Antibody Fv design against ribosome-binding factor A

Target sequence: MSNIKTERISDALIEQISYIIANEVKNGNIKFVTITDVKVSSDLSYAKVYFTVLDESKINETTKALKEASGFIRHELRDRVDIRQIPELTFVYDESIKHAQKIEDIIDKLHEEGK

Starting Fv: VH: EVQLVESGGGLVQPGGSLRLSCAASGFPLMYQAMNWVRQAPGKGLEWVGEIKNFRHGGTTHYAESVKGRFTISRDDSKNSLYLQMNSLKTEDTAVYYCARRALVGVKSSAPGYNLDPWGQGTTVTVSS VL: DIVMTQTPLSLSVTPGQPASISCKSSQSLRDEDGYDRLNWVLQKPGQSPQRLIYEASRRFSGVPDRFSGSGSGTDFTLKISRVEAEDVGVYYCMQDRSHWTFGQGTKLEIK

Folding the sequences together gives this model.
């Protein structure tokens, strides 16, 4: 499979997974979740679904809730996206946002100390 | 309900500026590539430009007729899209619509994205 | 830019009869994934545009099955099997293989 086909599938998946989470998943531990990226393997067997949460203290419980909902979400995708195989979904916290904030905190701390 | 509402149109003189707004409701704008389309009086539809979603860097592209004069921006926290129009010409007179990117690889049975919302448009008149 | 050419530019049809609109593109609309990036758009009198068909042949929700799209590559057709009064308006083909371009429009009227 070409990288272009994988990117098209990823675009469709991010749109549809976000809709399903917002409107169809009835789990109180899945709140204030933003899907930031979806990366699909070239053989369509698996996909990493990157997410953030408003409250960082909720990362672990949100990840568990999304894992528990992954089968339901995958089932819902069958009627929504035009691919031959719906990939297995693995929800991964998007560390890029967390990493960027950590760097900003270090810079702020150095500024407060006068150097 | 899924809805797009354009606003900010009006009467301006050639060389003037105007800013259009597009408010989205019923779906999160952040995952959508968005387009501006215009229709001059008695004419067909003409693409003005696009802005991609955050996953694709929010990059913009413009029709040659407006490049350098028009700027598309978005504020996903307000679920809103904007068109800044500068150095307006009489040929920019049109009804302006915002629209979602065409569906690709999404089935017609997919709720929320099996709809094609267009607003009522907002009218821009450029005349001396 | 990909140029879209529609024929005819005007149709006058007796209710209940079929209608057919042709759209040709200056370049293939087939993407690397094999999808034809062709849309059909209807603008009813006094209304905003609405898409009827995407990916050459797929109907949006709420679009009657008397509307069908066909074709591939550079040649596409919209068919209405039995025209009804509410079908009056201007039909545009539009490609999204690249930056959107529209055909000139086909005005459908009832005799």
């Amino acid at each position: 499979m070409s990288n272009i086909k994988t990117e098209r599938i990823s675009d469709a998946l991010i749109e549809q997974i976000s809709y399903i989470i917002a409107n169809e998943v009835k789990n109180g531990n899945i709140k204030f979740v933003t899907i930031t990226d979806v990366k699909v393997s070239s053989d369509l067997s698996y996909a990493k679904v990157y997410f953030t949460v408003l409250d960082e203290s909720k990362i672990n419980e949100t990840t568990k809730a999304l894992k528990e909902a992954s089968g339901f979400i995958r089932h819902e995708l069958r009627d929504r996206v035009d691919i031959r195989q719906i990939p297995e979904l693995t929800f991964v916290y998007d560390e890029s946002i967390k990493h960027a904030q950590k760097i900003e905190d270090i810079i702020d701390k150095l500024h407060e100390e006068g150097k | 309900e899924v809805q797009l509402v354009e606003s900010g149109g009006g009467l301006v003189q050639p060389g003037g500026s105007l800013r259009l707004s597009c408010a989205a409701s019923g779906f999160p704008l952040m995952y959508q590539a968005m387009n501006w389309v215009r229709q001059a009086p008695g004419k067909g539809l003409e693409w003005v430009g696009e802005i991609k979603n955050f996953r694709h860097g929010g990059t913009t592209h413009y029709a040659e007729s407006v490049k350098g004069r028009f700027t598309i921006s978005r504020d996903d926290s307000k679920n809103s899209l904007y068109l800044q129009m500068n150095s307006l010409k009489t040929e920019d007179t049109a009804v302006y619509y915002c629209a979602r990117r065409a569906l690709v690889g999404v089935k017609s049975s997919a709720p929320g994205y099996n709809l094609d919302p267009w607003g009522q448009g907002t009218t821009v008149t450029v005349s001396s | 830019d990909i140029v879209m050419t529609q024929t005819p530019l005007s149709l006058s049809v007796t209710p209940g009869q079929p209608a057919s609109i042709s759209c040709k593109s200056s370049q293939s609309l087939r993407d690397e994934d094999g999808y034809d990036r062709l849309n059909w758009v209807l603008q009813k009198p006094g209304q905003s545009p609405q898409r009827l068909i995407y990916e050459a042949s797929r109907r949006f929700s709420g679009v009657p099955d008397r509307f069908s799209g066909s074709g591939s590559g550079t040649d596409f057709t919209l068919k209405i099997s039995r025209v009804e009064a509410e079908d009056v308006g201007v039909y545009y083909c539009m490609q999204d293989r690249s930056h959107w371009t529209f055909g000139q429009g086909t005005k459908l009227e009832i005799k």

The site on ribosome-binding factor A spans a helix from Ile4 to Tyr19, a strand from Thr34 to Val38, and a helix end and loop from Arg78 to Ile83. Antibody residues carry H: (heavy) or L: (light) and are numbered sequentially along each chain; unprefixed residues are the target's. All structures and effects on binding described here are computed by a model, and none is measured in a laboratory. Each mutant is made from and compared with the current lead, initially the starting Fv.

1. H:Y31E and H:H56A replace a tyrosine that lies against Ile14 and hydrogen-bonds to Ser18 and the Ile35 backbone, and a histidine that hydrogen-bonds to Asp11. The pair is expected to reduce affinity sharply. No reliable binding mode emerges, perhaps because both side chains help position the heavy chain.

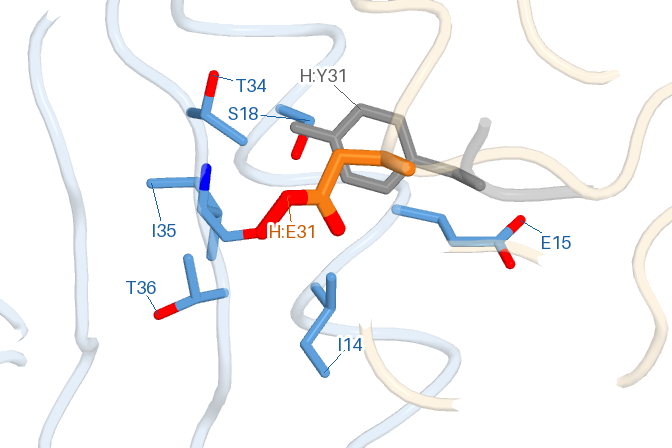
H:Y31E near Ile14, Ser18 and Ile35, with the old side chain gray, the new one orange and target residues blue. In every panel, a dashed line is a polar contact in that particular model; the text goes by what most predictions agree on, which may be fewer bonds.

2. H:M30D, H:V106A and L:E32S alter residues touching Thr34, Gln16 and Ile4, respectively. This mutant is a far poorer predicted binder and cannot be placed with confidence. Lost packing at separate parts of the site may add up.

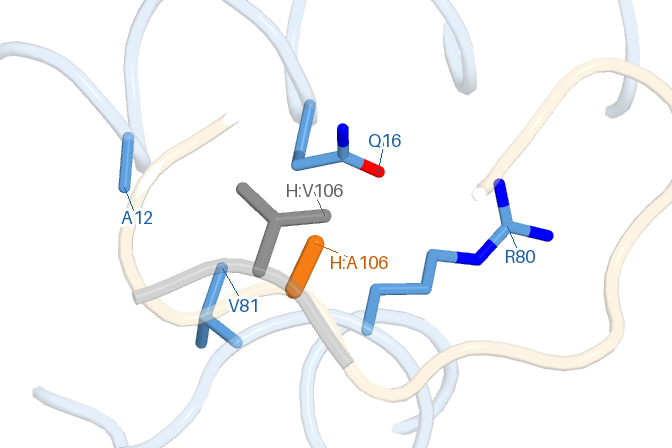
H:V106A overlaid on the earlier pose, near Ala12, Gln16 and Arg80.

3. H:F54W, H:A110K and L:Y35N change residues resting on Thr36, Arg80 and Arg8, respectively; the tyrosine also hydrogen-bonds to Asp82. Together they are predicted to diminish binding greatly. The pose is uncertain, though a lysine beside Arg80 could bring charge repulsion.

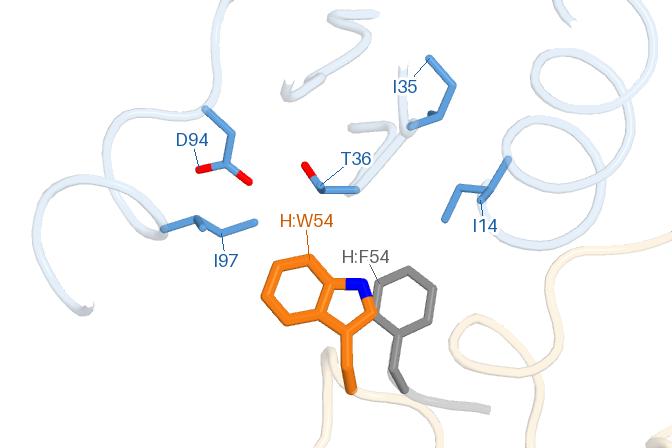
H:F54W with Ile14, Ile35 and Thr36.

4. H:P28A, H:G105F and L:D33L come together. The proline has no lasting target contact, the glycine forms a backbone-to-backbone hydrogen bond with Asp82, and the aspartate bonds to the Lys5 backbone and salt-bridges Arg8. The combination is expected to enhance affinity greatly and becomes the current lead. H:Phe105 keeps the backbone bond and adds packing against Lys5, Arg8, Ile9 and Ile83, while H:Leu33 simply rests on Lys5. Elsewhere, H:Leu103 meets Asp11, and the links from H:Arg55 to Glu7 and H:Ser109 to Asp79 disappear. Burying a ring between helix and loop plausibly outweighs the lost polar contacts, although no mutation is tested alone.

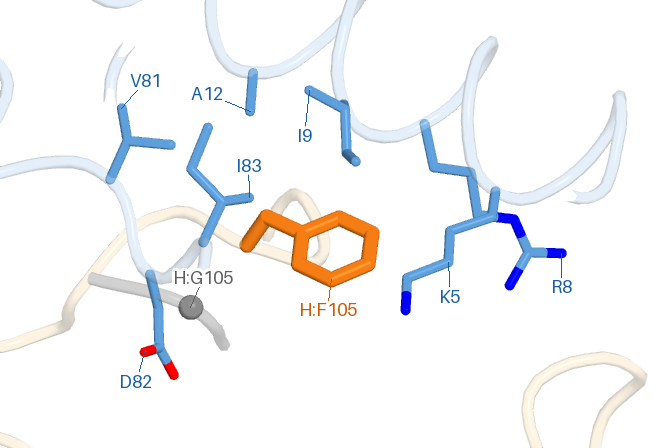
H:G105F among Lys5, Arg8, Ile9, Asp82 and Ile83.

5. H:Y113G removes a ring that contacts Tyr19 and hydrogen-bonds to Glu15, and L:L33I reshapes the side chain on Lys5. Predicted binding is greatly diminished. The antibody adopts another pose, with H:Gly113 off the target and L:Ile33 against Ile9, Ala12, Gln16, Val81 and Ile83. Losing the tyrosine's support may encourage this rearrangement.

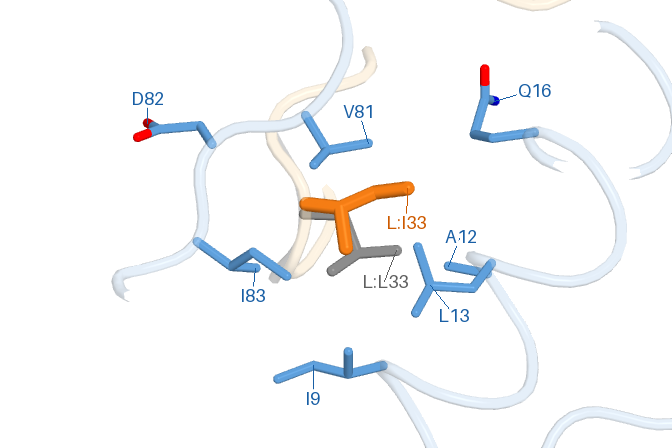
L:L33I near Ile9, Ala12 and Ile83, with the earlier binder overlaid on the mutant's pose.

6. H:P111S and L:L33F replace the proline against Asp79 and Arg80 and the leucine against Lys5. The result is a poorer predicted binder. H:Ser111 hydrogen-bonds to Arg80, L:Phe33 touches Lys5 and Arg8, and H:Ser109 regains its bond to Asp79. These contacts may not repay the loss of proline's packing and rigidity.

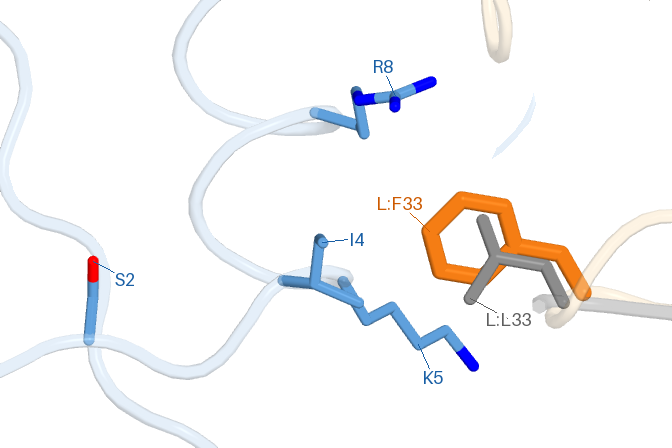
L:L33F beside Ile4, Lys5 and Arg8.

7. H:R100P changes an arginine that only grazes Glu15, and H:F105I changes the ring between helix and loop. A large reduction in affinity is expected. No dependable pose results; proline may distort the third heavy-chain loop, and isoleucine may fill the ring's space poorly.

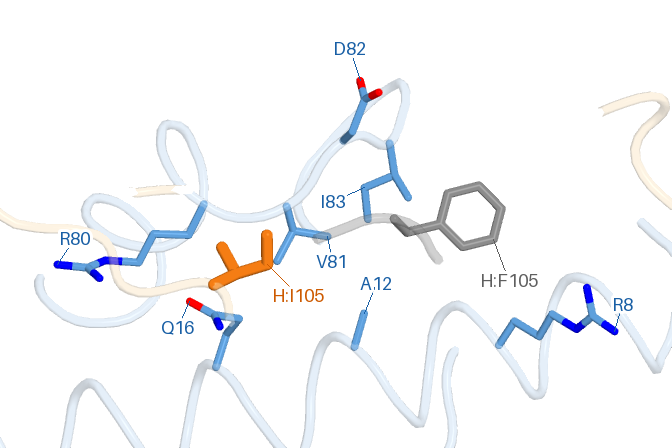
H:F105I overlaid on the earlier pose, near Arg8, Asp82 and Ile83.

8. H:F105V and H:Y113S shrink two aromatics, one on Lys5, Arg8, Ile9 and Ile83, the other on Glu15 and Tyr19. They are predicted to diminish binding. H:Val105 retains the Asp82 backbone bond but packs only against Ile83, while H:Ser113 hydrogen-bonds to Glu15 and Gln16. Reduced coverage of the helix is a likely cause.

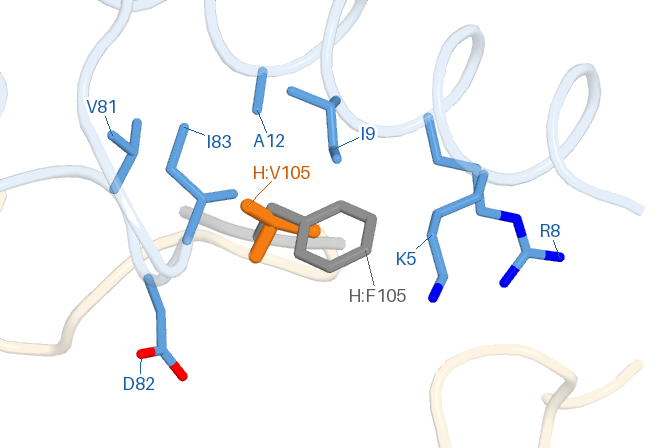
H:F105V with Lys5, Arg8, Ile9 and Ile83.

9. H:Y31I replaces the tyrosine bonded to Ser18 and Ile35, and H:G112L replaces a glycine whose backbone bonds to Tyr19. This is a much poorer predicted binder. The pose shifts: H:Ile31 touches only Ile14, H:Leu112 meets Glu15 and Tyr19, and H:Met30, H:Arg55 and H:His56 each lose a contact. Missing hydrogen bonds, added bulk or both could displace the heavy chain.

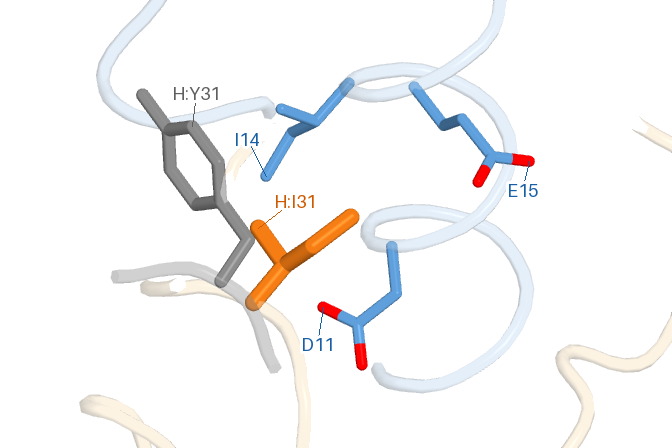
H:Y31I near Asp11, Ile14 and Glu15, with the earlier binder overlaid on the mutant's pose.

10. H:K107Y and H:P111S both face the target loop. The lysine runs along Asp79 to Asp82 and bonds to the Arg78 and Arg80 backbones, and the proline sits on Asp79 and Arg80. Affinity is expected to be much reduced, and the model finds no convincing placement. Mutant 6 shares H:P111S and suffers less, which suggests that the lysine matters.

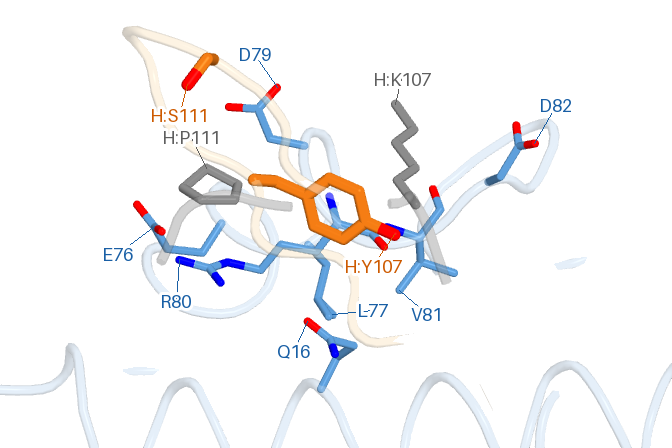
H:K107Y and H:P111S overlaid on the earlier pose, near Asp79, Arg80 and Asp82.

11. H:R55L removes an arginine that salt-bridges Asp11 and Asp37 and touches Ile14, while H:F105V trims the ring beside Ile9 and Ile83. The mutations are predicted to diminish binding severely. H:Leu55 keeps only Ile14, and H:Val105 contacts Ile9, Ala12 and Ile83. Since mutant 8 carries the same valine at a smaller cost, the missing salt bridges probably contribute.

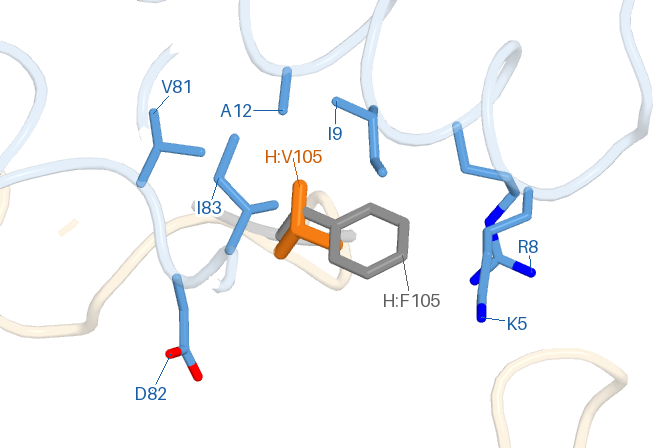
H:F105V beside Ile9, Ala12 and Ile83.

12. H:Y31V, H:F105T and H:V106T alter the tyrosine spanning helix and strand, the phenylalanine spanning helix and loop, and a valine on Ala12 and Gln16. They make a far poorer predicted binder, with no trustworthy pose. Removing both rings likely leaves too little nonpolar contact.

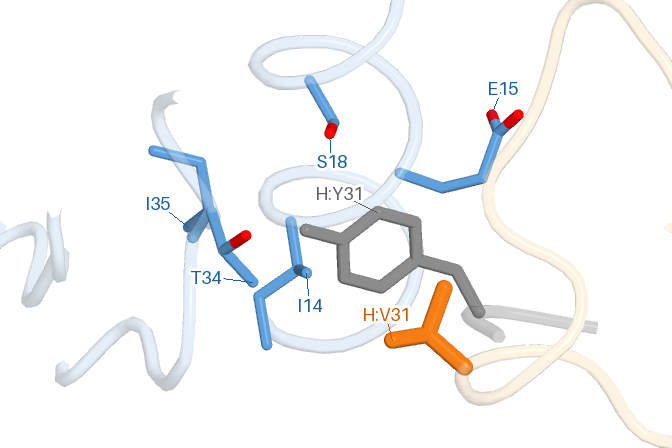
H:Y31V overlaid on the earlier pose, near Ile14, Ser18 and Ile35.

13. H:Y31F, H:P111Y and L:D31L change the tyrosine bonded to Ser18 and Ile35, the proline on Asp79 and Arg80, and an aspartate without a stable contact. They are expected to reduce affinity greatly. In a different pose, H:Phe31 lies on Thr36, Thr52, Asp94 and Ile97, H:Tyr111 has no regular partner, and L:Leu31 meets Arg8. The lost hydroxyl or proline may be responsible.

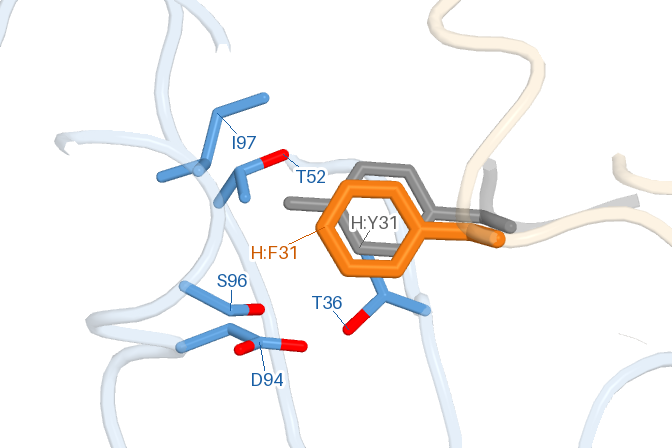
H:Y31F near Thr36, Thr52 and Ile97, with the earlier binder overlaid on the mutant's pose.

14. H:R55L and L:R58F replace two arginines, the first paired with Asp11 and Asp37, the second with Asp82. Binding is predicted to diminish steeply. The placement is unresolved, plausibly because these acidic residues lose their positive partners.

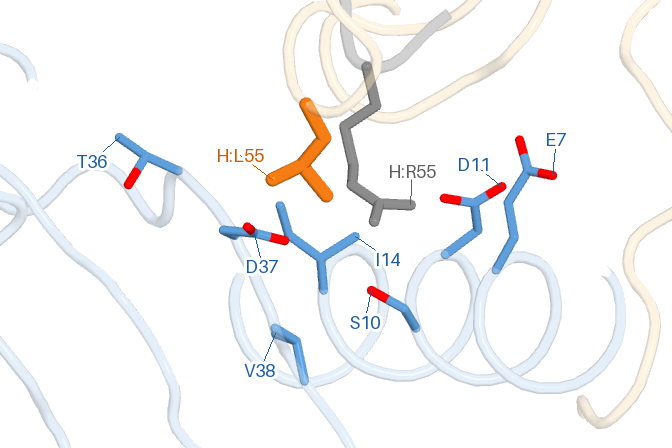
H:R55L with Glu7, Asp11, Ile14 and Asp37.

15. H:M30F, H:Y113S and L:L33D change the methionine on Thr34, the tyrosine on Glu15 and Tyr19, and the leucine on Lys5. A much poorer predicted binder results. L:Asp33 recovers the Arg8 salt bridge, but H:Phe30 merely brushes Ile35 and H:Ser113 scarcely reaches Gln16. The restored charge pair seems unable to offset the lost packing.

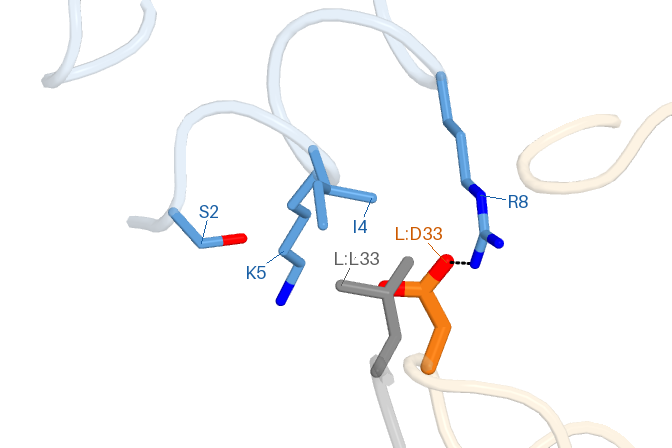
L:L33D beside Ile4, Lys5 and Arg8.

16. H:Q32S shortens a glutamine that hydrogen-bonds to Glu15, and H:N53S shortens an asparagine with no persistent target contact. The pair is predicted to boost binding and becomes the current lead. H:Ser32 hardly reaches Glu15 and H:Ser53 stays off the target, so their own contacts do not explain the gain. H:Arg55, however, regains its Glu7 salt bridge and bonds to that residue's backbone, so the smaller side chains may let its loop settle differently.

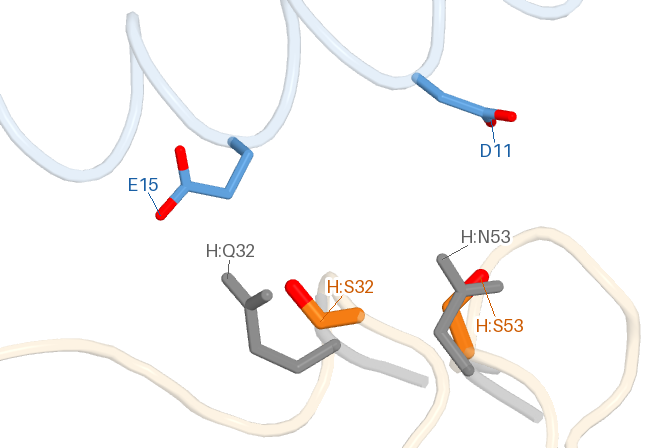
H:Q32S and H:N53S with Asp11 and Glu15.

Mutant 16 is the best design overall and a far better predicted binder than the start, with a confidently modelled interface. It carries H:P28A, H:Q32S, H:N53S, H:G105F and L:D33L.

Final Fv: VH: EVQLVESGGGLVQPGGSLRLSCAASGFALMYSAMNWVRQAPGKGLEWVGEIKSFRHGGTTHYAESVKGRFTISRDDSKNSLYLQMNSLKTEDTAVYYCARRALVFVKSSAPGYNLDPWGQGTTVTVSS VL: DIVMTQTPLSLSVTPGQPASISCKSSQSLRDELGYDRLNWVLQKPGQSPQRLIYEASRRFSGVPDRFSGSGSGTDFTLKISRVEAEDVGVYYCMQDRSHWTFGQGTKLEIK

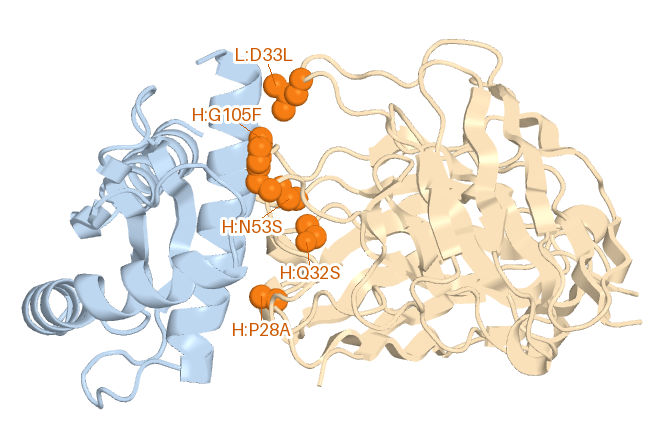
The final complex, with the target pale blue, the antibody pale orange and side chains that differ from the start as orange spheres.

Because every mutant combines mutations, the preferences at single positions are inferences. The predictions favor an aromatic ring on each side of the target helix: phenylalanine at H:105, against Lys5, Arg8, Ile9 and Ile83, and tyrosine at H:31, covering Ile14 and hydrogen-bonding to Ser18 and the Ile35 backbone. They also favor positive side chains, with H:Arg55 facing Glu7, Asp11 and Asp37, L:Arg58 facing Asp82, and H:Lys107 following the loop backbone. Leucine at L:33, proline at H:111 and tyrosine at H:113 supply supporting packing, and serines suit H:32 and H:53 as a pair. The predictions argue against shrinking the aromatics, neutralizing these arginines, or trading close packing for an extra polar contact.